The target was MAH_0816, a putative lipoprotein from Mycobacterium avium subsp. hominissuis. Its site comprised several strands and their adjoining loops, where hydrophobic side chains lay among charged and polar ones. The binder was an antibody Fv, numbered here sequentially along each chain. All structures and judgments of binding came from computation, and none was measured experimentally.

Target sequence: CSSRSASAVSSTATVTVDGKDSTMHIVKCTQLEWYRMINIGSDFAGAKIVIDQRAHPVTAESVRIQNLNGFTGMYSRGGDGNADLRLSGDKFTITGTAHGYKADKPGDAATATFKIVTAC

Starting design: VH: QVQLVQSGAEVKKPGSSVKVSCKASGYTFLIYYIHWVRQAPGQGLEWIGVINPYKDDIAYNQKFKGRATITADKSTSTAYMELSSLRSEDTAVYYCARNKNPLAYFLYGMDVWGQGTLVTVSS VL: QIQLTQSPSSLSASVGDRVTITCSASSSVFYLYWYQQKPGKAPKAWIYKTSKLESGVPSRFSGSGSGTDYTLTISSLQPEDFATYYCQQGFTLPATFGGGTKVEIK

A model of the two together, with the target as the first chain:
Amino acid sequence: CSSRSASAVSSTATVTVDGKDSTMHIVKCTQLEWYRMINIGSDFAGAKIVIDQRAHPVTAESVRIQNLNGFTGMYSRGGDGNADLRLSGDKFTITGTAHGYKADKPGDAATATFKIVTAC
Amino acid sequence: QVQLVQSGAEVKKPGSSVKVSCKASGYTFLIYYIHWVRQAPGQGLEWIGVINPYKDDIAYNQKFKGRATITADKSTSTAYMELSSLRSEDTAVYYCARNKNPLAYFLYGMDVWGQGTLVTVSS
Amino acid sequence: QIQLTQSPSSLSASVGDRVTITCSASSSVFYLYWYQQKPGKAPKAWIYKTSKLESGVPSRFSGSGSGTDYTLTISSLQPEDFATYYCQQGFTLPATFGGGTKVEIK
């Protein structure tokens, strides 16, 4: 592992939740074994993705969305929701549905669509 | 096969410390978090903390703040939990457990449990 | 910290009965996990992500729920199902457990 390998780079990511875009300027990528981890934005508002590079095809193991368009939730492989991952060069596009809650009704379950476009 | 094998039972005096080990095998140690959970006799399960062994990033239950120390040794694939200033109320079976989802810091369910280590604190 | 209230704390039922155990969270959790524990043994992972059965868990077990209210159901209780069942949330740390439900045969 290289933290040295994990670099916070000045790049942009777009995270769309239920059709509302958020552009974020902090993208941190790290690699551990066959997993690629992508942290977008901050602990207060952002997204975290874990990608399983040994899967055929390469797939999202998990996606967490934190406080974007009022939504906090997750997808994980084998759980509720879905995720599709597309690779084009160094660009990751992850689309799917996540389950969680909305800030205005935190006791009620909610579903949201997401699209994440980012690069390491 | 995935296994977590813990160190043997311990009898301790009040005020002392105990360090329980948890050796992992059958999987890649660094990509799974390790939890520590205890169970006093006749009681329920109580979460102590979790370690991400890749980053040595640790979260503790506030109840154990200042008394519990969780560590991991990457070279031996072993996690440790040390509890200091022991009291009789610390008598419990201590378990390590592997987080089911790899590298997930928001999916803290446990899939494989160690066999447990009884720690008895008495004068 | 999210508190989980598990009900009932114990129950007695006959072989063949339908058994329902509830777990209520003090605030929304996303996924609930269930563990089975027999006396003198470590807990076993039983149900993950609210409704998914771990490998080897009989299909008479099911889990459901969302938001704050979750259940584990045994559709037809069998002698090997005597155990204490614990719910657990791990959406936010600290991870917390319900108080357990001891299932006994009448």
């Amino acid at each position: 592992c290289s933290s040295r390998s994990a670099s916070a780079v000045s790049s942009t990511a777009t995270v769309t939740v239920d059709g509302k875009d958020s552009t974020m300027h902090i993208v941190k990528c790290t690699q551990l074994e066959w997993y690629r981890m992508i942290n977008i934005g901050s602990d207060f508002a952002g997204a975290k993705i874990v990608i399983d590079q040994r899967a055929h095809p390469v797939t999202a193991e998990s996606v967490r969305i934190q406080n974007l368009n009022g939504f906090t939730g997750m997808y994980s492989r084998g759980g509720d929701g879905n995720a599709d991952l597309r690779l084009s060069g160094d660009k990751f596009t992850i689309t799917g549905t996540a389950h969680g809650y909305k800030a205005d009704k935190p006791g009620d379950a909610a579903t949201a669509t997401f699209k994440i476009v980012t690069a390491c | 096969q995935v296994q977590l094998v813990q160190s043997g039972a311990e009898v301790k005096k009040p005020g002392s410390s105990v360090k329980v080990s948890c050796k992992a095998s059958g999987y890649t140690f660094l990509i799974y978090y390790i939890h520590w959970v205890r169970q006093a006799p006749g009681q329920g399960l109580e979460w102590i903390g979790v370690i991400n062994p890749y980053k040595d990033d640790i979260a503790y239950n506030q109840k154990f703040k200042g008394r519990a120390t969780i560590t991991a040794d990457k070279s031996t694939s072993t996690a440790y939990m040390e509890l200091s200033s022991l009291r009789s109320e610390d008598t419990a079976v201590y378990y390590c457990a592997r987080n089911k989802n790899p590298l997930a810091y928001f999916l803290y369910g446990m899939d494989v449990w160690g066999q447990g280590t009884l720690v008895t604190v008495s004068s | 910290q999210i508190q989980l209230t598990q009900s009932p704390s114990s129950l007695s039922a006959s072989v063949g009965d339908r058994v329902t155990i509830t777990c209520s969270a003090s605030s929304s959790v996303f996924y609930l996990y269930w563990y089975q524990q027999k006396p003198g043994k470590a807990p076993k992972a039983w149900i993950y992500k609210t409704s998914k059965l771990e490998s080897g868990v009989p299909s008479r077990f099911s889990g459901s729920g969302s938001g704050t209210d979750y259940t584990l159901t045994i559709s037809s209780l069998q002698p090997e199902d005597f155990a204490t069942y614990y719910c657990q949330q791990g959406f936010t740390l600290p991870a917390t457990f319900g108080g357990g439900t001891k299932v006994e045969i009448k």

In the starting model, heavy Ile31 of CDR-H1 lay against target Leu32, Glu33, Trp34 and Tyr35. CDR-H3 covered the strands, with heavy Leu103 on target Tyr35, Met37 and Val50, and heavy Phe106 on target Ser62, Val63, Arg64 and Met74. Light-chain aromatics also gathered around target Met74. Each candidate was compared with its parent, the best design up to that point.

The first candidate changed light Tyr31 to Asn in CDR-L1, and predicted affinity was essentially unchanged. Asparagine still touched target Met74 but lost the hydrogen bond to the backbone of target Asp80. New contacts, including a hydrogen bond from light Ser28 to the backbone of target Gly107, may have compensated. The parent was retained.

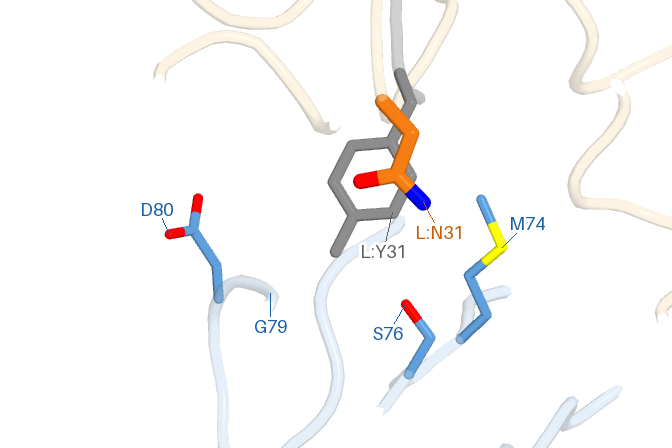
Light Tyr31 to Asn, with the old side chain in gray, the new one in orange, and target Met74, Ser76, Gly79 and Asp80 in blue. Each close-up shows one of several predicted models, with close polar atoms joined by dashes; the description keeps to bonds found in a majority of the models.

Combining heavy Ile31 to Leu, Tyr54 to Leu and Asn101 to Lys sharply decreased predicted affinity. In the parent, heavy Ile31 and the CDR-H2 residue Tyr54 both met target Leu32, while heavy Asn101 in CDR-H3 only grazed target Glu61 and Ser76. The candidate could not be placed reliably on the target, and no single substitution could be blamed.

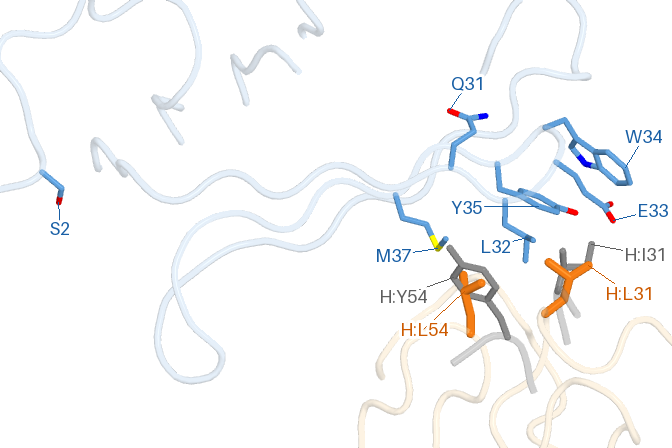
Heavy Ile31 to Leu and Tyr54 to Leu, with target Leu32, Glu33, Trp34 and Tyr35.

Heavy Tyr105 to His and Leu107 to Trp, together with light Phe30 to Thr, were predicted to destabilize the complex severely. The original CDR-H3 residues had rested on target Lys48 and Met74, respectively, and light Phe30 on target Met74, His99 and Gly100. Enlarging one neighbor of that methionine while shrinking another may have spoiled the fit, but no dependable model emerged to show it.

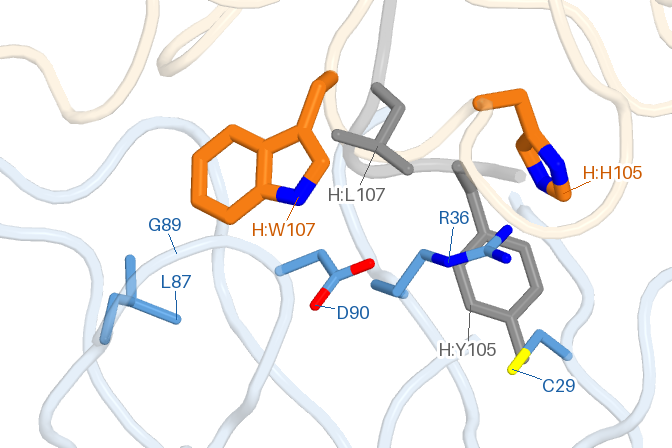
Heavy Tyr105 to His and Leu107 to Trp, with target Cys29, Arg36, Leu87 and Asp90.

With heavy Tyr54 to Met alone, predicted affinity was lower. The ring had leaned on target Leu32, and without it the binder's placement became uncertain. A flexible side chain was perhaps a poor replacement for a flat, rigid surface.

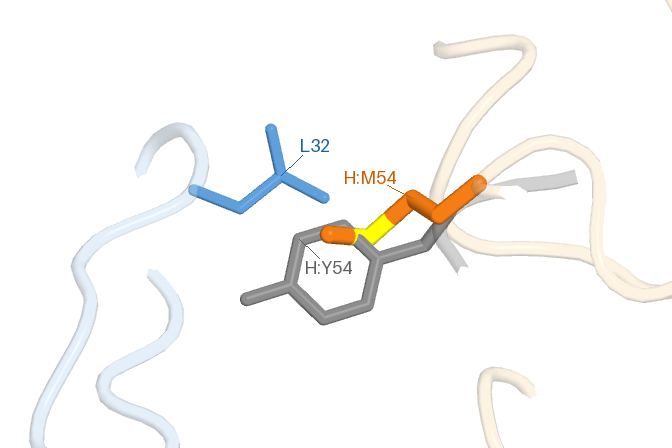
Heavy Tyr54 to Met, with target Leu32.

Pairing heavy Ile31 to Gly with light Phe30 to Ile probably decreased predicted affinity. Glycine gave up the packing along target Leu32 through Tyr35, leaving only a faint touch on the leucine. Light Ile30 kept target Met74 and Gly100 but exchanged target His99 for Gly73. Lost side-chain surface was a plausible cause, although the two effects could not be separated.

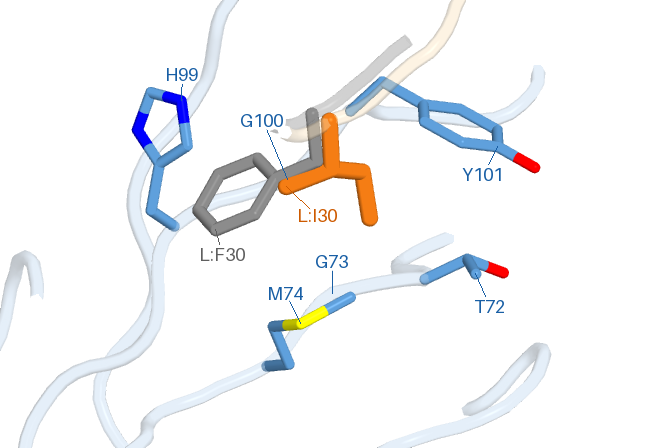
Light Phe30 to Ile, with target Gly73, Met74, His99 and Gly100.

For heavy Tyr33 to Phe in CDR-H1, predicted affinity was probably lower. Neither residue made lasting contact with the target. Elsewhere, CDR-H3 gained packing while light Phe91 lost its contact with target Arg64, mixed changes that did not clearly explain the result.

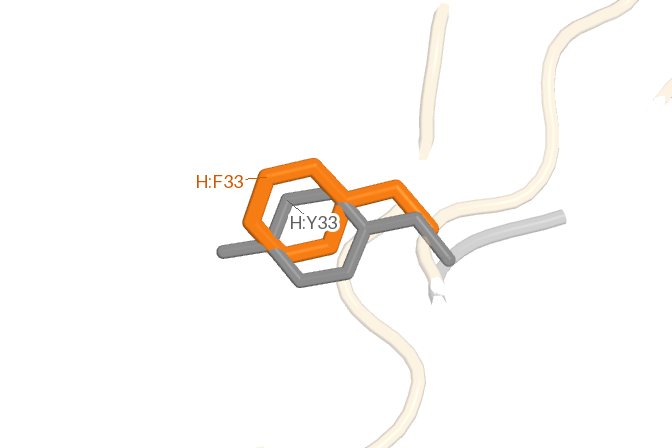
Heavy Tyr33 to Phe, with no target residue near enough to draw.

Changing heavy Tyr54 to Phe increased predicted affinity. The ring stayed on target Leu32 and now also reached target Thr30 and Met37. Removing the hydroxyl presumably let it settle against this largely nonpolar patch while preserving the aromatic shape that methionine lacked. This candidate replaced the starting design as the parent.

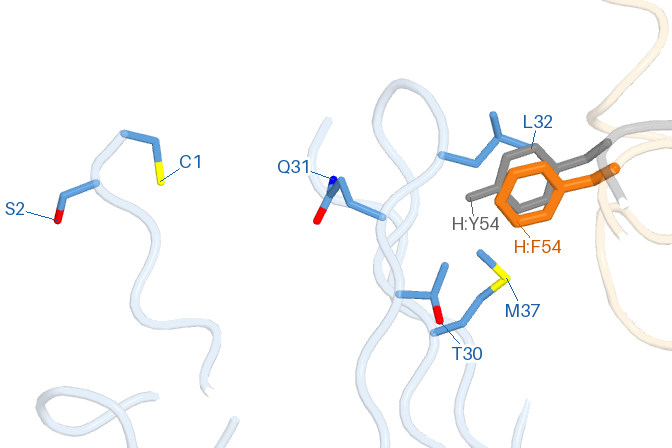
Heavy Tyr54 to Phe, with target Thr30, Gln31, Leu32 and Met37.

Heavy Tyr105 to Asp and light Lys49 to Ile were jointly predicted to stabilize the complex. The tyrosine had only brushed target Lys48 in this parent, whereas aspartate formed a salt bridge with it. In CDR-L2, light Ile49 traded hydrogen bonds to target Ser76 and the Arg77 backbone for packing against target Gly79. Light-chain contacts with target His99 and Asp80 also disappeared. The new charge pair may have outweighed these losses, but neither substitution was tested alone. Both were carried forward.

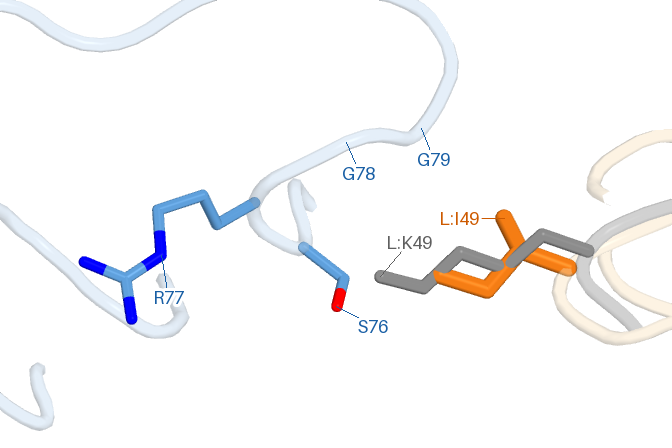
Light Lys49 to Ile, with target Ser76, Arg77, Gly78 and Gly79.

A candidate bearing heavy Ile31 to Arg, heavy Lys100 to Thr and the reversion of light Ile49 to Lys had far lower predicted affinity. It replaced the residues lying on target Leu32 through Tyr35 and on Gly79, along with a CDR-H3 lysine that had no persistent target contact. No trustworthy arrangement of the complex resulted, so the cause remained unresolved.

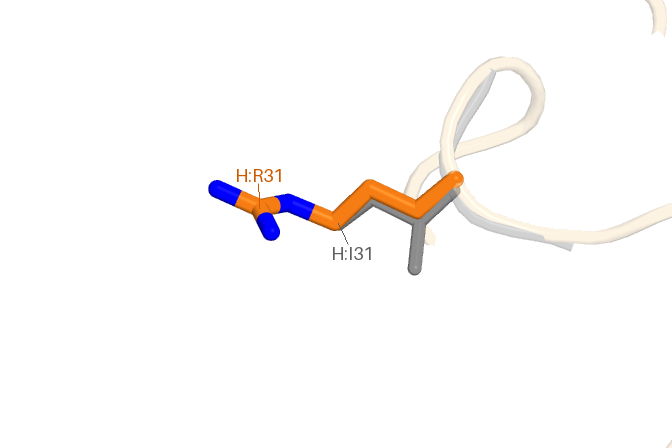
Heavy Ile31 to Arg, with no target residue within drawing range.

On its own, heavy Ile31 to Glu greatly decreased predicted affinity. Isoleucine had lain directly against target Glu33 and its hydrophobic neighbors, so a carboxylate there might have been repelled. This remained an inference, because the model gave no reliable position for the binder.

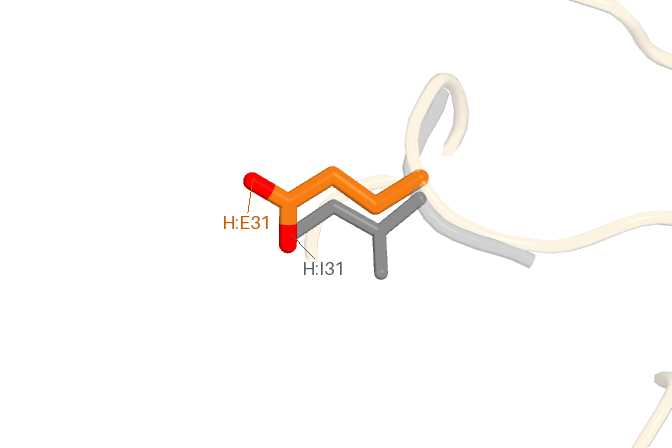
Heavy Ile31 to Glu, with no target residue close enough to show.

Heavy Thr28 to Ser with heavy Ile31 to Arg left predicted affinity about level. Serine replaced packing on target Glu33 with a hydrogen bond, and arginine formed a salt bridge to the same glutamate while still lying against target Trp34 and Tyr35. However, heavy position 31 no longer touched target Leu32, and the light chain lost some packing on target Met74 and Gly79, possibly offsetting the gains. The parent was kept.

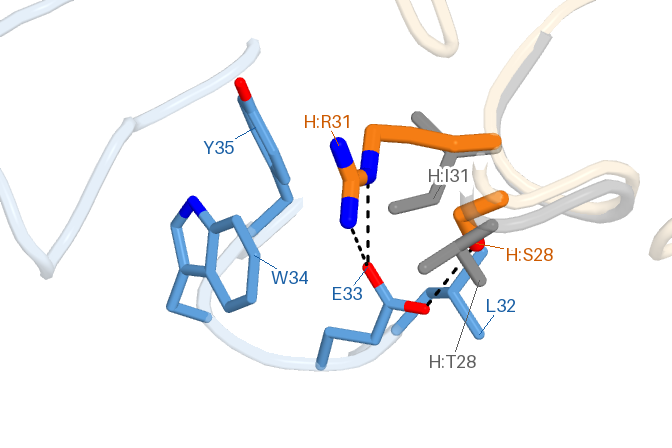
Heavy Thr28 to Ser and Ile31 to Arg, with target Leu32, Glu33, Trp34 and Tyr35.

Heavy Leu107 to Asp made no appreciable difference to predicted affinity. Aspartate preserved the contact with target Met74 and added a hydrogen bond to target Ser76. The cost of stripping water from a carboxylate may have absorbed that benefit, and the parent again stood.

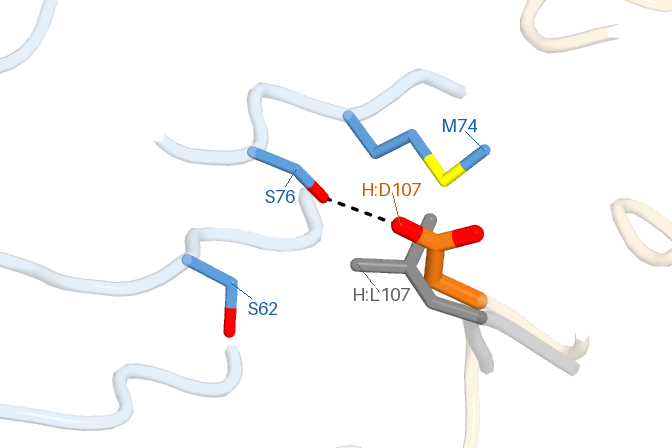
Heavy Leu107 to Asp, with target Ser62, Met74 and Ser76.

When heavy Thr28 to Ser, Ile31 to Arg and Leu107 to Asp were made together, predicted affinity was higher. The polar interactions with target Glu33 and Ser76 recurred, without the light-chain losses seen with the CDR-H1 pair alone. In addition, the backbone of heavy Phe106 hydrogen-bonded to target Arg64, and light Ser28 met target Tyr101. Changes that were neutral apart thus appeared to add up or reinforce one another, and this candidate became the parent.

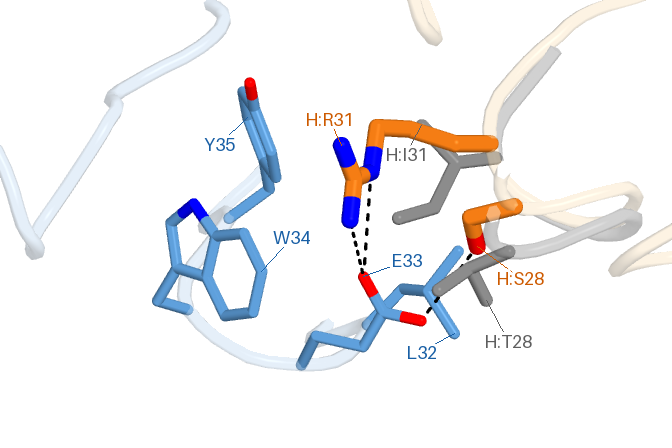
Heavy Thr28 to Ser and Ile31 to Arg, beside target Leu32 through Tyr35.

Heavy Phe106 to Glu was predicted to destabilize the complex strongly. The ring had spanned target Lys48, Val50, Ser62, Val63 and Arg64. With glutamate, the binder sat differently, and the new residue hydrogen-bonded to target Lys48 and the Asp43 backbone but lay near that aspartate's like charge. Despite its basic residues, the original patch apparently favored a broad nonpolar partner. The substitution was discarded.

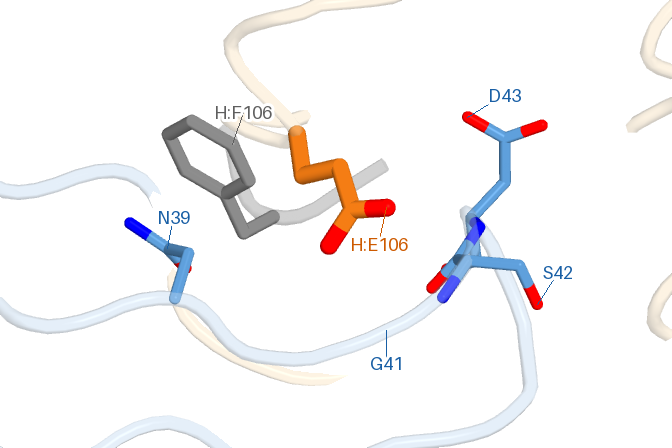
Heavy Phe106 to Glu, with target Asn39, Gly41, Ser42 and Asp43.

The best design overall carried heavy Thr28 to Ser, Ile31 to Arg, Tyr54 to Phe, Tyr105 to Asp and Leu107 to Asp, with light Lys49 to Ile. Its predicted affinity was far higher than that of the starting design, and its interface was modelled with confidence.

Final design: VH: QVQLVQSGAEVKKPGSSVKVSCKASGYSFLRYYIHWVRQAPGQGLEWIGVINPFKDDIAYNQKFKGRATITADKSTSTAYMELSSLRSEDTAVYYCARNKNPLADFDYGMDVWGQGTLVTVSS VL: QIQLTQSPSSLSASVGDRVTITCSASSSVFYLYWYQQKPGKAPKAWIYITSKLESGVPSRFSGSGSGTDYTLTISSLQPEDFATYYCQQGFTLPATFGGGTKVEIK

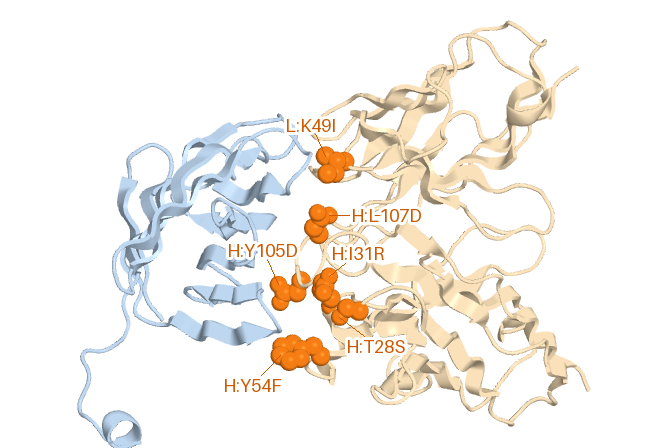
The final complex, with the target in pale blue, the binder in pale orange and the side chains that differ from the start as orange spheres.

Taken together, the predictions favored hydrophobic coverage of the target's strands. Phenylalanine suited heavy position 54, against target Leu32 and Met37, and heavy position 106, over target Val50 and Ser62 through Arg64. Heavy Leu103 and light Phe91 also packed broadly but were never varied, while light Phe30, Tyr31 and Ile49 covered target His99, Met74 and Gly79, respectively.

Around this packing, the models favored complementary polar groups: serine at heavy 28 and arginine at heavy 31 for target Glu33, aspartate at heavy 105 for target Lys48, and aspartate at heavy 107 for target Ser76. Each was associated with higher predicted affinity only as part of a combination. The predictions argued against glutamate at heavy 31 or 106, against exchanging the ring at heavy 54 for a flexible chain and, less firmly, against removing the hydroxyl of heavy Tyr33.